Researcher: How can a helical minibinder grip a site where greasy side chains sit among exposed backbone groups and charges? The target is a clostridial pyridoxamine 5'-phosphate oxidase N-terminal domain-containing protein, possibly just one domain of it.

Target sequence: MANTFETMSAYLKQHSILTLATIGADGNPVLDTVDYMWTGESLFFFTDLRSRKAANMKNNPYIAAIVTEQDAEFLTAKSVEIYGTVKICEEPAKIGAYMQNFMTRRPQFASLPPNPEIQHNMAVYEIIPTKLRMLDNTIAPGNIDELEIA

Starting binder, 91 residues: SKLETIAEVFTNIYLVNVAFFKAEEKVEDDDDDDEDEEKLEELEEEMKDLKGYRAGKVYKALDKGEDPEEPLEELKELAEKIIKKAKKIAQ

The two are predicted to dock like this:
Amino acid sequence: MANTFETMSAYLKQHSILTLATIGADGNPVLDTVDYMWTGESLFFFTDLRSRKAANMKNNPYIAAIVTEQDAEFLTAKSVEIYGTVKICEEPAKIGAYMQNFMTRRPQFASLPPNPEIQHNMAVYEIIPTKLRMLDNTIAPGNIDELEIA
Amino acid sequence: SKLETIAEVFTNIYLVNVAFFKAEEKVEDDDDDDEDEEKLEELEEEMKDLKGYRAGKVYKALDKGEDPEEPLEELKELAEKIIKKAKKIAQ
């Protein structure tokens, strides 16, 4: 049985940390770990607007990301790679939904008043996927399924 | 709910911050206009009021178990005003 969009979406929904690849100004790859939310259509995360990754994404919006299990046994290992573009989210409903999700999963950030460091120079990014690629050794060792997303 | 209200406060402050950052970048790129820098300073003062006084009224209502609708609407109105000013500077 091959992995479908439903399978890949379920995997993304079960995790909350991804490794993000951005392209630096020198053309070299840069990796960062971020907390994310998957909606069934796109991924959301936040970071500091003045961070290295934010500068990279402003200069080059093409990104890759991976969600995986560290230390997984070989025959049960799974991962989902996400390829696409990124933008700063400016839609109130999407921002609100992400913040509610984040505060539910990280209740220390739901205190009153809100933590000032979260708000200072914060950016909420939306990753718009164009391709998902899943490794799933539970189907067969090295099993790969790819889905293009319009 | 209380979480929904907190998220709305956060969202409005976030949108103000994004609009301000864009205006700030525009002024820095143009490298020439003291008037626009003064407008940015005025926006920063309004943003302090938004984040302090206006947000504080919403949080006080939540803490007391009172309906936050009126202070939340006041916060949203100020946020809209700041965003419009920031976008005009960024044009």

Modeller: It has to cover the hydrophobic parts without stranding polar groups away from water. All structures and binding effects here are model predictions, with no measurement behind them.

Researcher: Take the mutation I13L, in the binder's first helix. I13 rests against target Q119.

Modeller: Predicted affinity is lower. Leucine still meets Q119, so the contacts give no clear reason, though the branching of the side chain may matter. The starting design remains the current lead.

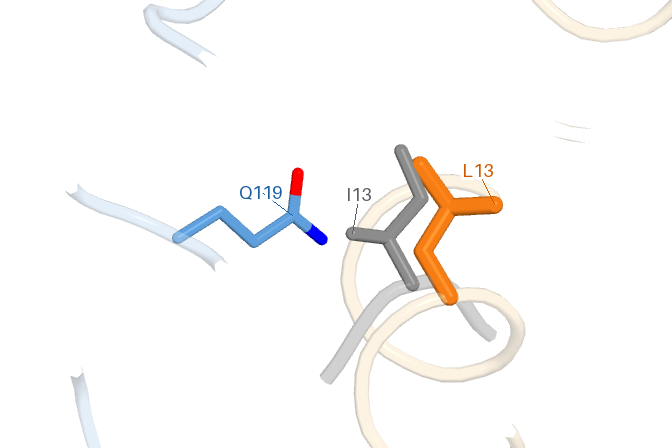
I13L beside target Q119, with the old side chain gray, the new one orange and target residues blue. Here and below, any dashes link polar atoms that lie close in one sampled model; the description keeps to bonds found in a majority of the models.

Researcher: In the second helix, Y59 lies across the target loop at L112, P113 and P114. What about Y59Q?

Modeller: Predicted affinity is about the same, so it is not adopted. Glutamine leaves the prolines but stays against L112 and hydrogen-bonds to its backbone, which may make up for the lost ring.

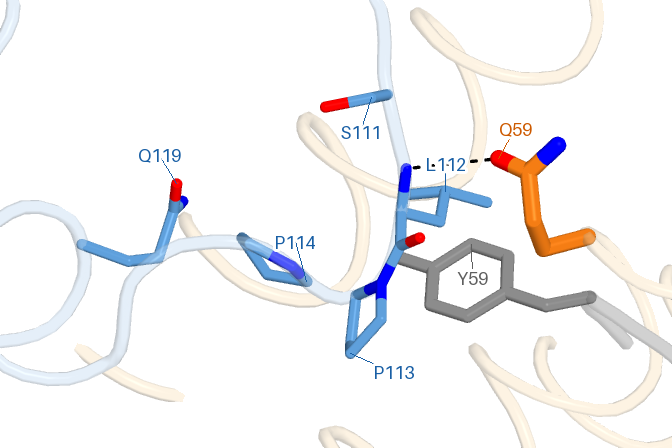
Y59Q with the target loop from S111 to P114, and Q119.

Researcher: And Y59F, which faces that loop with the ring but no hydroxyl?

Modeller: That is predicted to diminish binding. Phenylalanine touches only P114, and binder I6 also loses target L112. A weaker hold on L112, with no hydrogen bond in exchange, is a plausible cause.

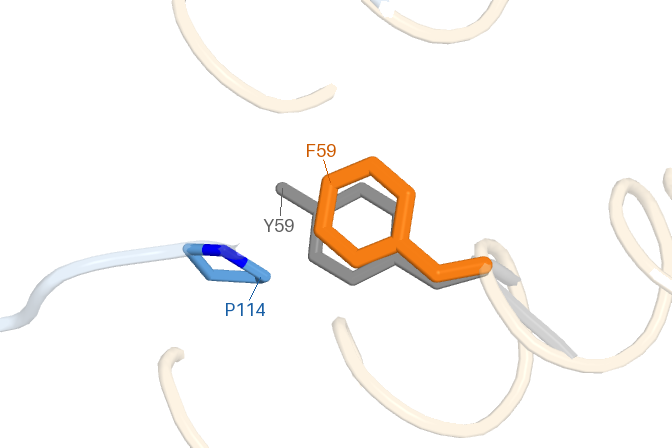
Y59F near target P114, with the old binder laid onto the new pose.

Researcher: Back on the first helix, A7 sits against target Q100. What does A7K do?

Modeller: Predicted affinity decreases sharply. No reliable binding arrangement emerges, so there are no new contacts to read. A long, charged side chain probably cannot fit where the helices come so close.

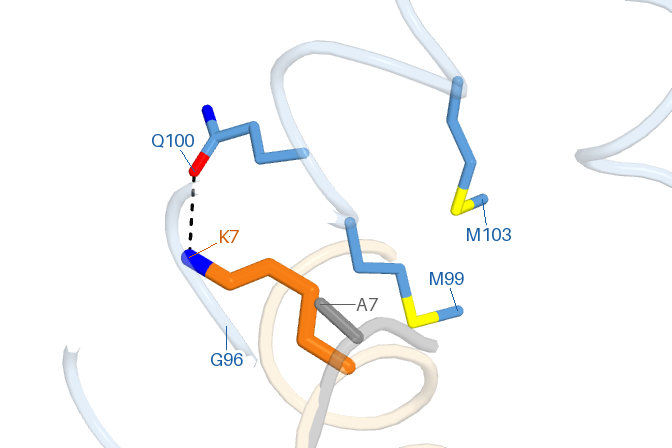
A7K with target G96, M99, Q100 and M103.

Researcher: One turn along, T11 touches target P92 and I95. How does T11W fare?

Modeller: Predicted affinity is far lower, and the binder's placement is again uncertain. My inference is that the indole is too bulky to lie against this target helix.

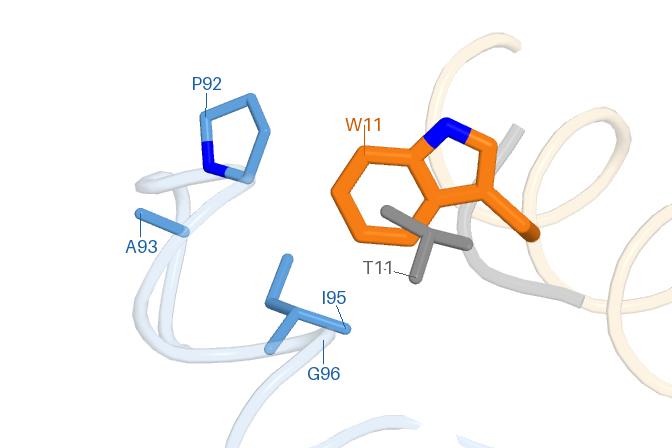
T11W with target P92, A93, I95 and G96.

Researcher: E4 only grazes target Q100. Suppose it becomes isoleucine, E4I.

Modeller: Predicted affinity decreases. Isoleucine makes fuller contact with Q100, so the contacts don't explain the loss. Perhaps this edge position suits a charged, water-friendly residue.

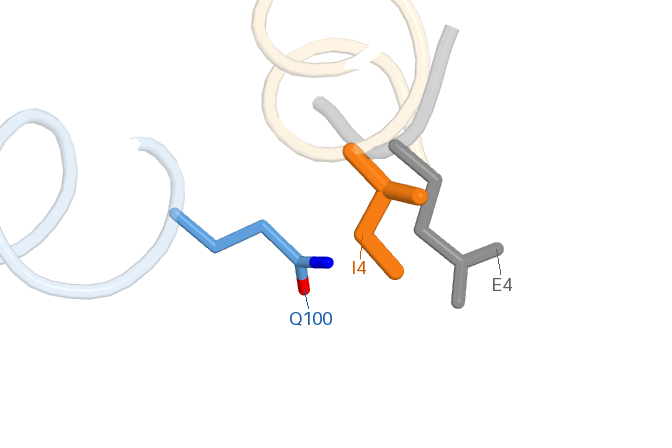
E4I beside target Q100.

Researcher: E25, farther down that helix, forms a salt bridge with target K58. What happens with E25W?

Modeller: The mutation is predicted to diminish binding. Tryptophan leans against K58 but cannot pair with its charge, and that is probably a poor trade.

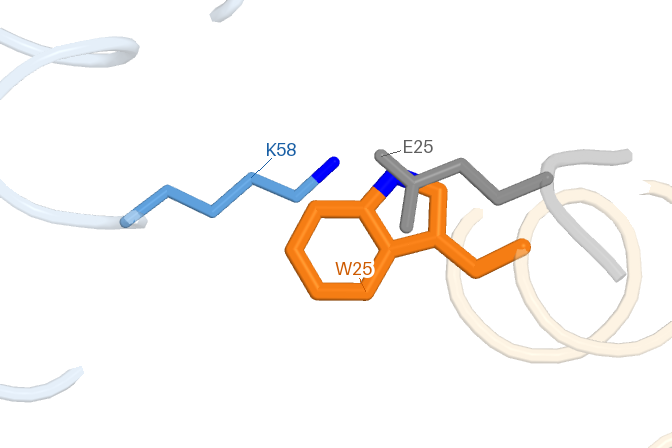
E25W beside target K58.

Researcher: One candidate combines E24W and Y59L. E24 has no lasting contact with the target, while Y59 covers L112 through P114.

Modeller: Predicted affinity is much lower. W24 finds no stable partner either, L59 reaches only P113, and binder L62 loses target L112. Thinner coverage of the loop may contribute, but the two mutations cannot be separated.

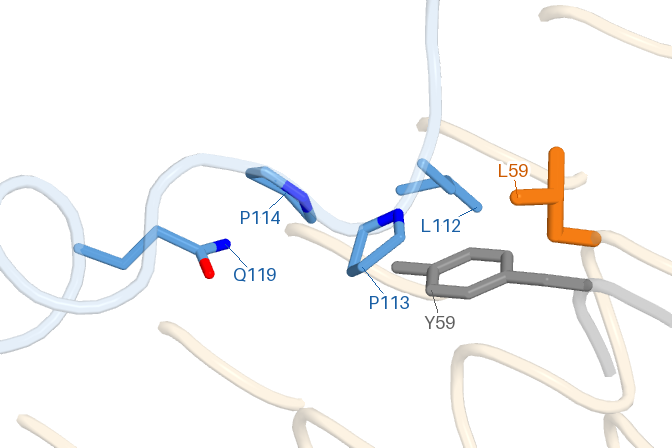
Y59L with target L112, P113, P114 and Q119.

Researcher: I6, on the first helix, nestles against target M103 and L112. What about I6W?

Modeller: Predicted affinity decreases steeply. Tryptophan reaches M99, M103 and P114, but target L112 loses contact with binder positions 6, 59 and 62. The large ring seems to disrupt the cluster around that leucine.

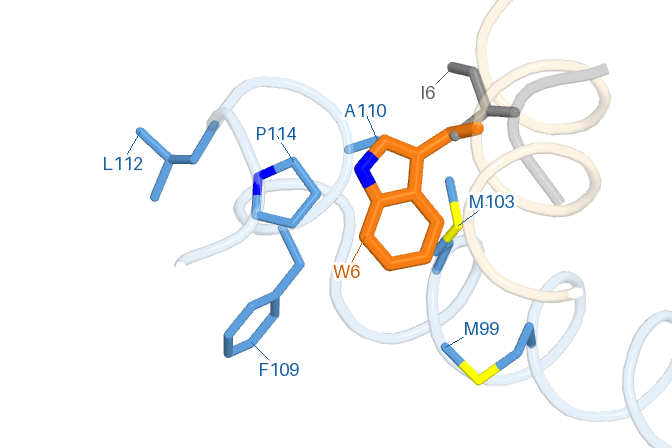
I6W with target M99, M103, F109, A110, L112 and P114.

Researcher: Does Y59S change things? It replaces the ring over target L112, P113 and P114 with something small.

Modeller: Predicted affinity is essentially unchanged, and the current lead stays. Like glutamine, serine touches L112 and hydrogen-bonds to its backbone. A polar link can apparently stand in for the broader ring contact.

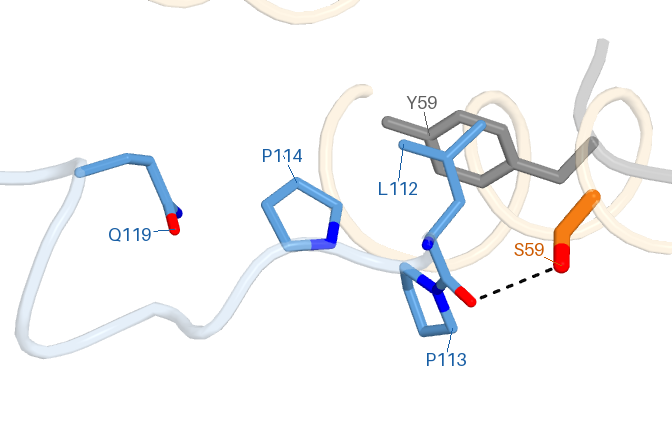
Y59S with target L112, P113, P114 and Q119.

Researcher: And E4M, where the glutamate just brushes target Q100?

Modeller: It is predicted to diminish binding greatly. Methionine scarcely reaches Q100, and binder L62 loses target L112, which hardly explains so large a drop. Both hydrophobic replacements do remove a negative charge near the helix's N-terminus, where it is usually stabilizing.

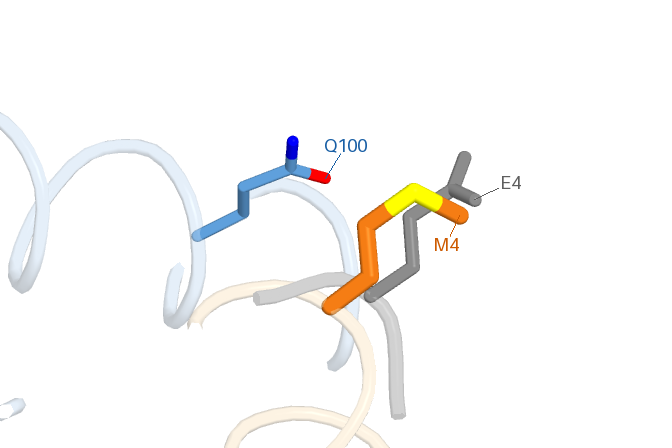
E4M beside target Q100.

Researcher: F10, on the first helix, contacts target M99, Q119 and M122. What does F10Y give?

Modeller: Predicted affinity is far higher, and this candidate becomes the current lead. Tyrosine keeps those partners and adds M103 and P114, while the backbone of binder E4 gains a hydrogen bond to target Q100. The ring likely sits more snugly between the target's helices and loop. No hydrogen bond appears for the hydroxyl in this candidate, so its role is uncertain.

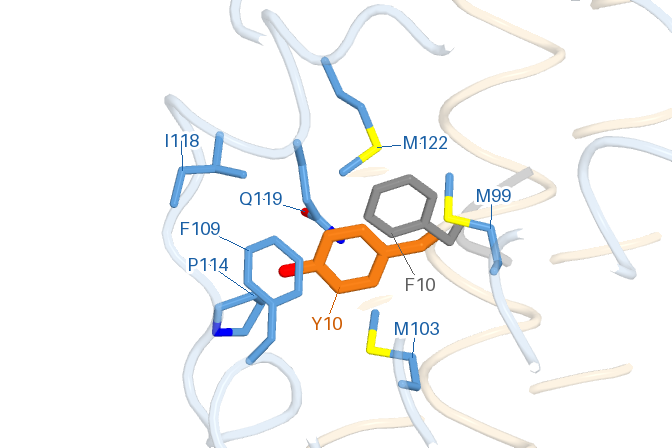
F10Y with target M99, M103, F109, P114, I118, Q119 and M122.

Researcher: Now add I6M and Y14S together. I6 touches target A110 and L112 in the current lead. Y14, on the same helix, hydrogen-bonds to the backbone of target C89 and V124 and lies against I95, M99, M122, A123 and V124.

Modeller: The pair is predicted to boost binding, and both are carried forward. M6 keeps A110 and L112 and adds M103 and P114, while S14 retains only the hydrogen bond to V124. Binder Y10 now hydrogen-bonds to the backbone of target F109. Flexible methionine may fill space without displacing L112, and serine may let the helix settle, but neither can be credited alone.

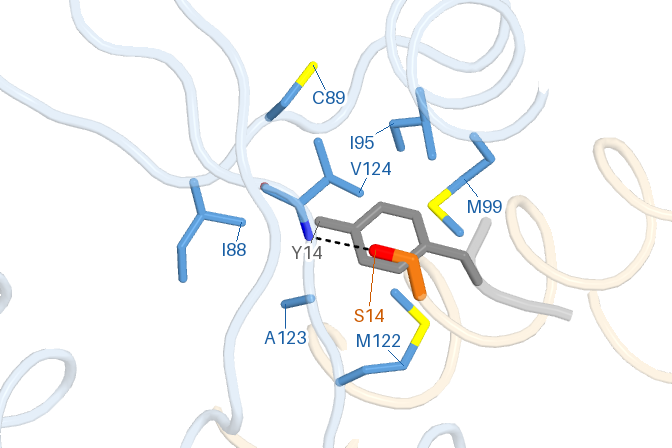
Y14S with target I88, C89, I95, M99, M122, A123 and V124.

Researcher: V18, a turn beyond S14, touches target I88 and E90. What about V18E?

Modeller: Predicted affinity holds about level, so valine stays. Glutamate keeps both contacts, though it brings a negative charge close to E90. Water may screen the repulsion.

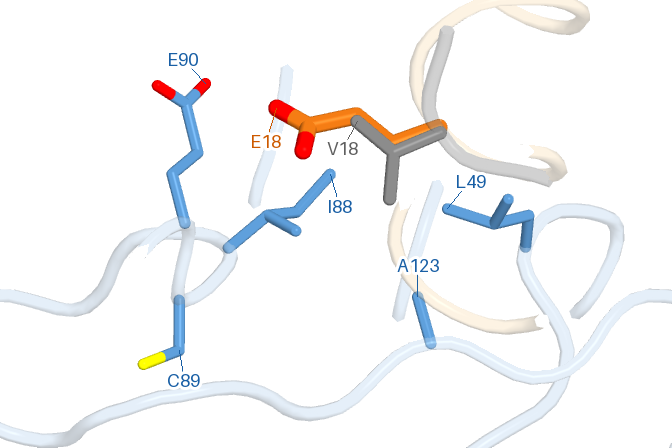
V18E with target L49, I88, C89, E90 and A123.

Researcher: Consider Y10H with Y59W. Y10 contacts target M99, M103, Q119 and M122 and hydrogen-bonds to the F109 backbone. Y59 covers L112 through P114 and here hydrogen-bonds to Q119.

Modeller: Predicted affinity is lower, so neither is kept. H10 retains only M99 and M103. W59 spreads from S111 to P114 and hydrogen-bonds to the S111 and L112 backbone, but binder K2 and M6 lose L112. These losses may outweigh the gains, though which mutation is responsible is unresolved.

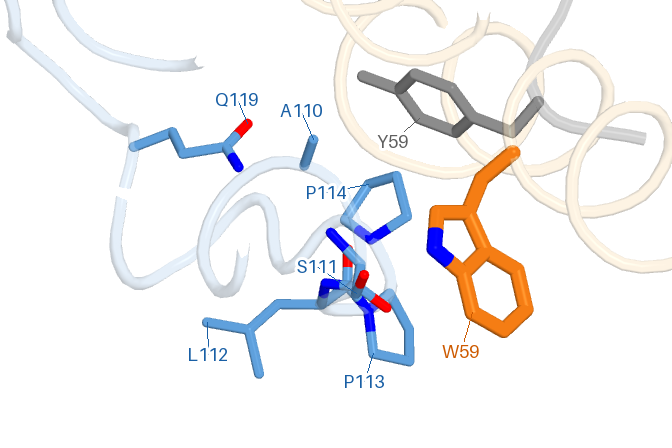
Y59W with target A110 through P114, and Q119.

Researcher: And V18A, trimming the valine that meets target I88 and E90?

Modeller: There is no real change in predicted affinity, and the current lead stands. Alanine only skims L49 and I88, which suggests that this side chain contributes little.

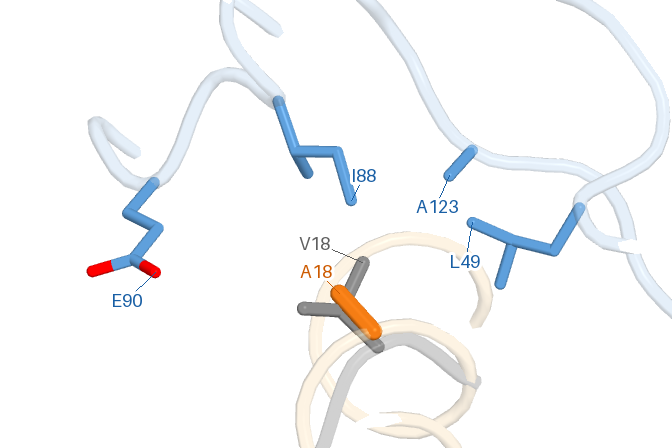
V18A with target L49, I88, E90 and A123.

Researcher: Which design comes out best overall?

Modeller: The one carrying I6M, F10Y and Y14S. Its predicted affinity is far higher than the starting design's, and its interface is modelled with confidence.

Final sequence: SKLETMAEVYTNISLVNVAFFKAEEKVEDDDDDDEDEEKLEELEEEMKDLKGYRAGKVYKALDKGEDPEEPLEELKELAEKIIKKAKKIAQ

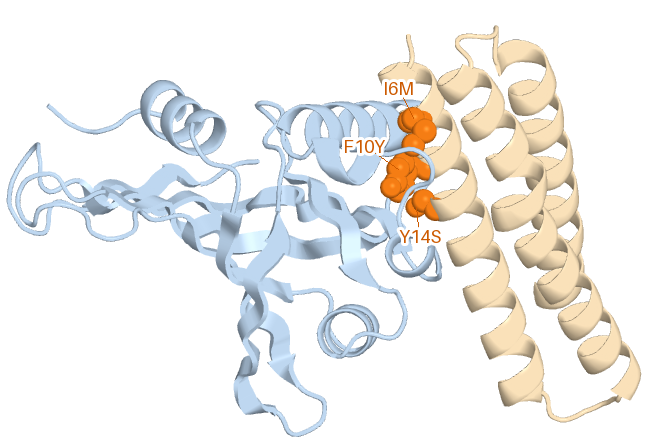
The final complex, with the target pale blue, the binder pale orange and side chains that differ from the start as orange spheres.

Researcher: So what does this target want from a binder?

Modeller: The predictions favor a first helix with tyrosine at position 10, set among target M99, M103, Q119 and M122 and within reach of the F109 backbone. Position 6 suits a moderately sized hydrophobic residue that keeps hold of target L112. Methionine there is favored together with serine at 14, which hydrogen-bonds to the target's V124 backbone. Positions 7 and 11 do well small, 13 prefers isoleucine to leucine, and glutamate is favored at 4 and at 25, where it pairs with target K58.

On the second helix, position 59 accepts tyrosine, or a polar residue that hydrogen-bonds to the target's L112 backbone. Position 18 tolerates valine, glutamate or alanine. The predictions argue against lysine at 7, tryptophan at 6, 11 or 25, hydrophobic replacements at 4, and phenylalanine at 59.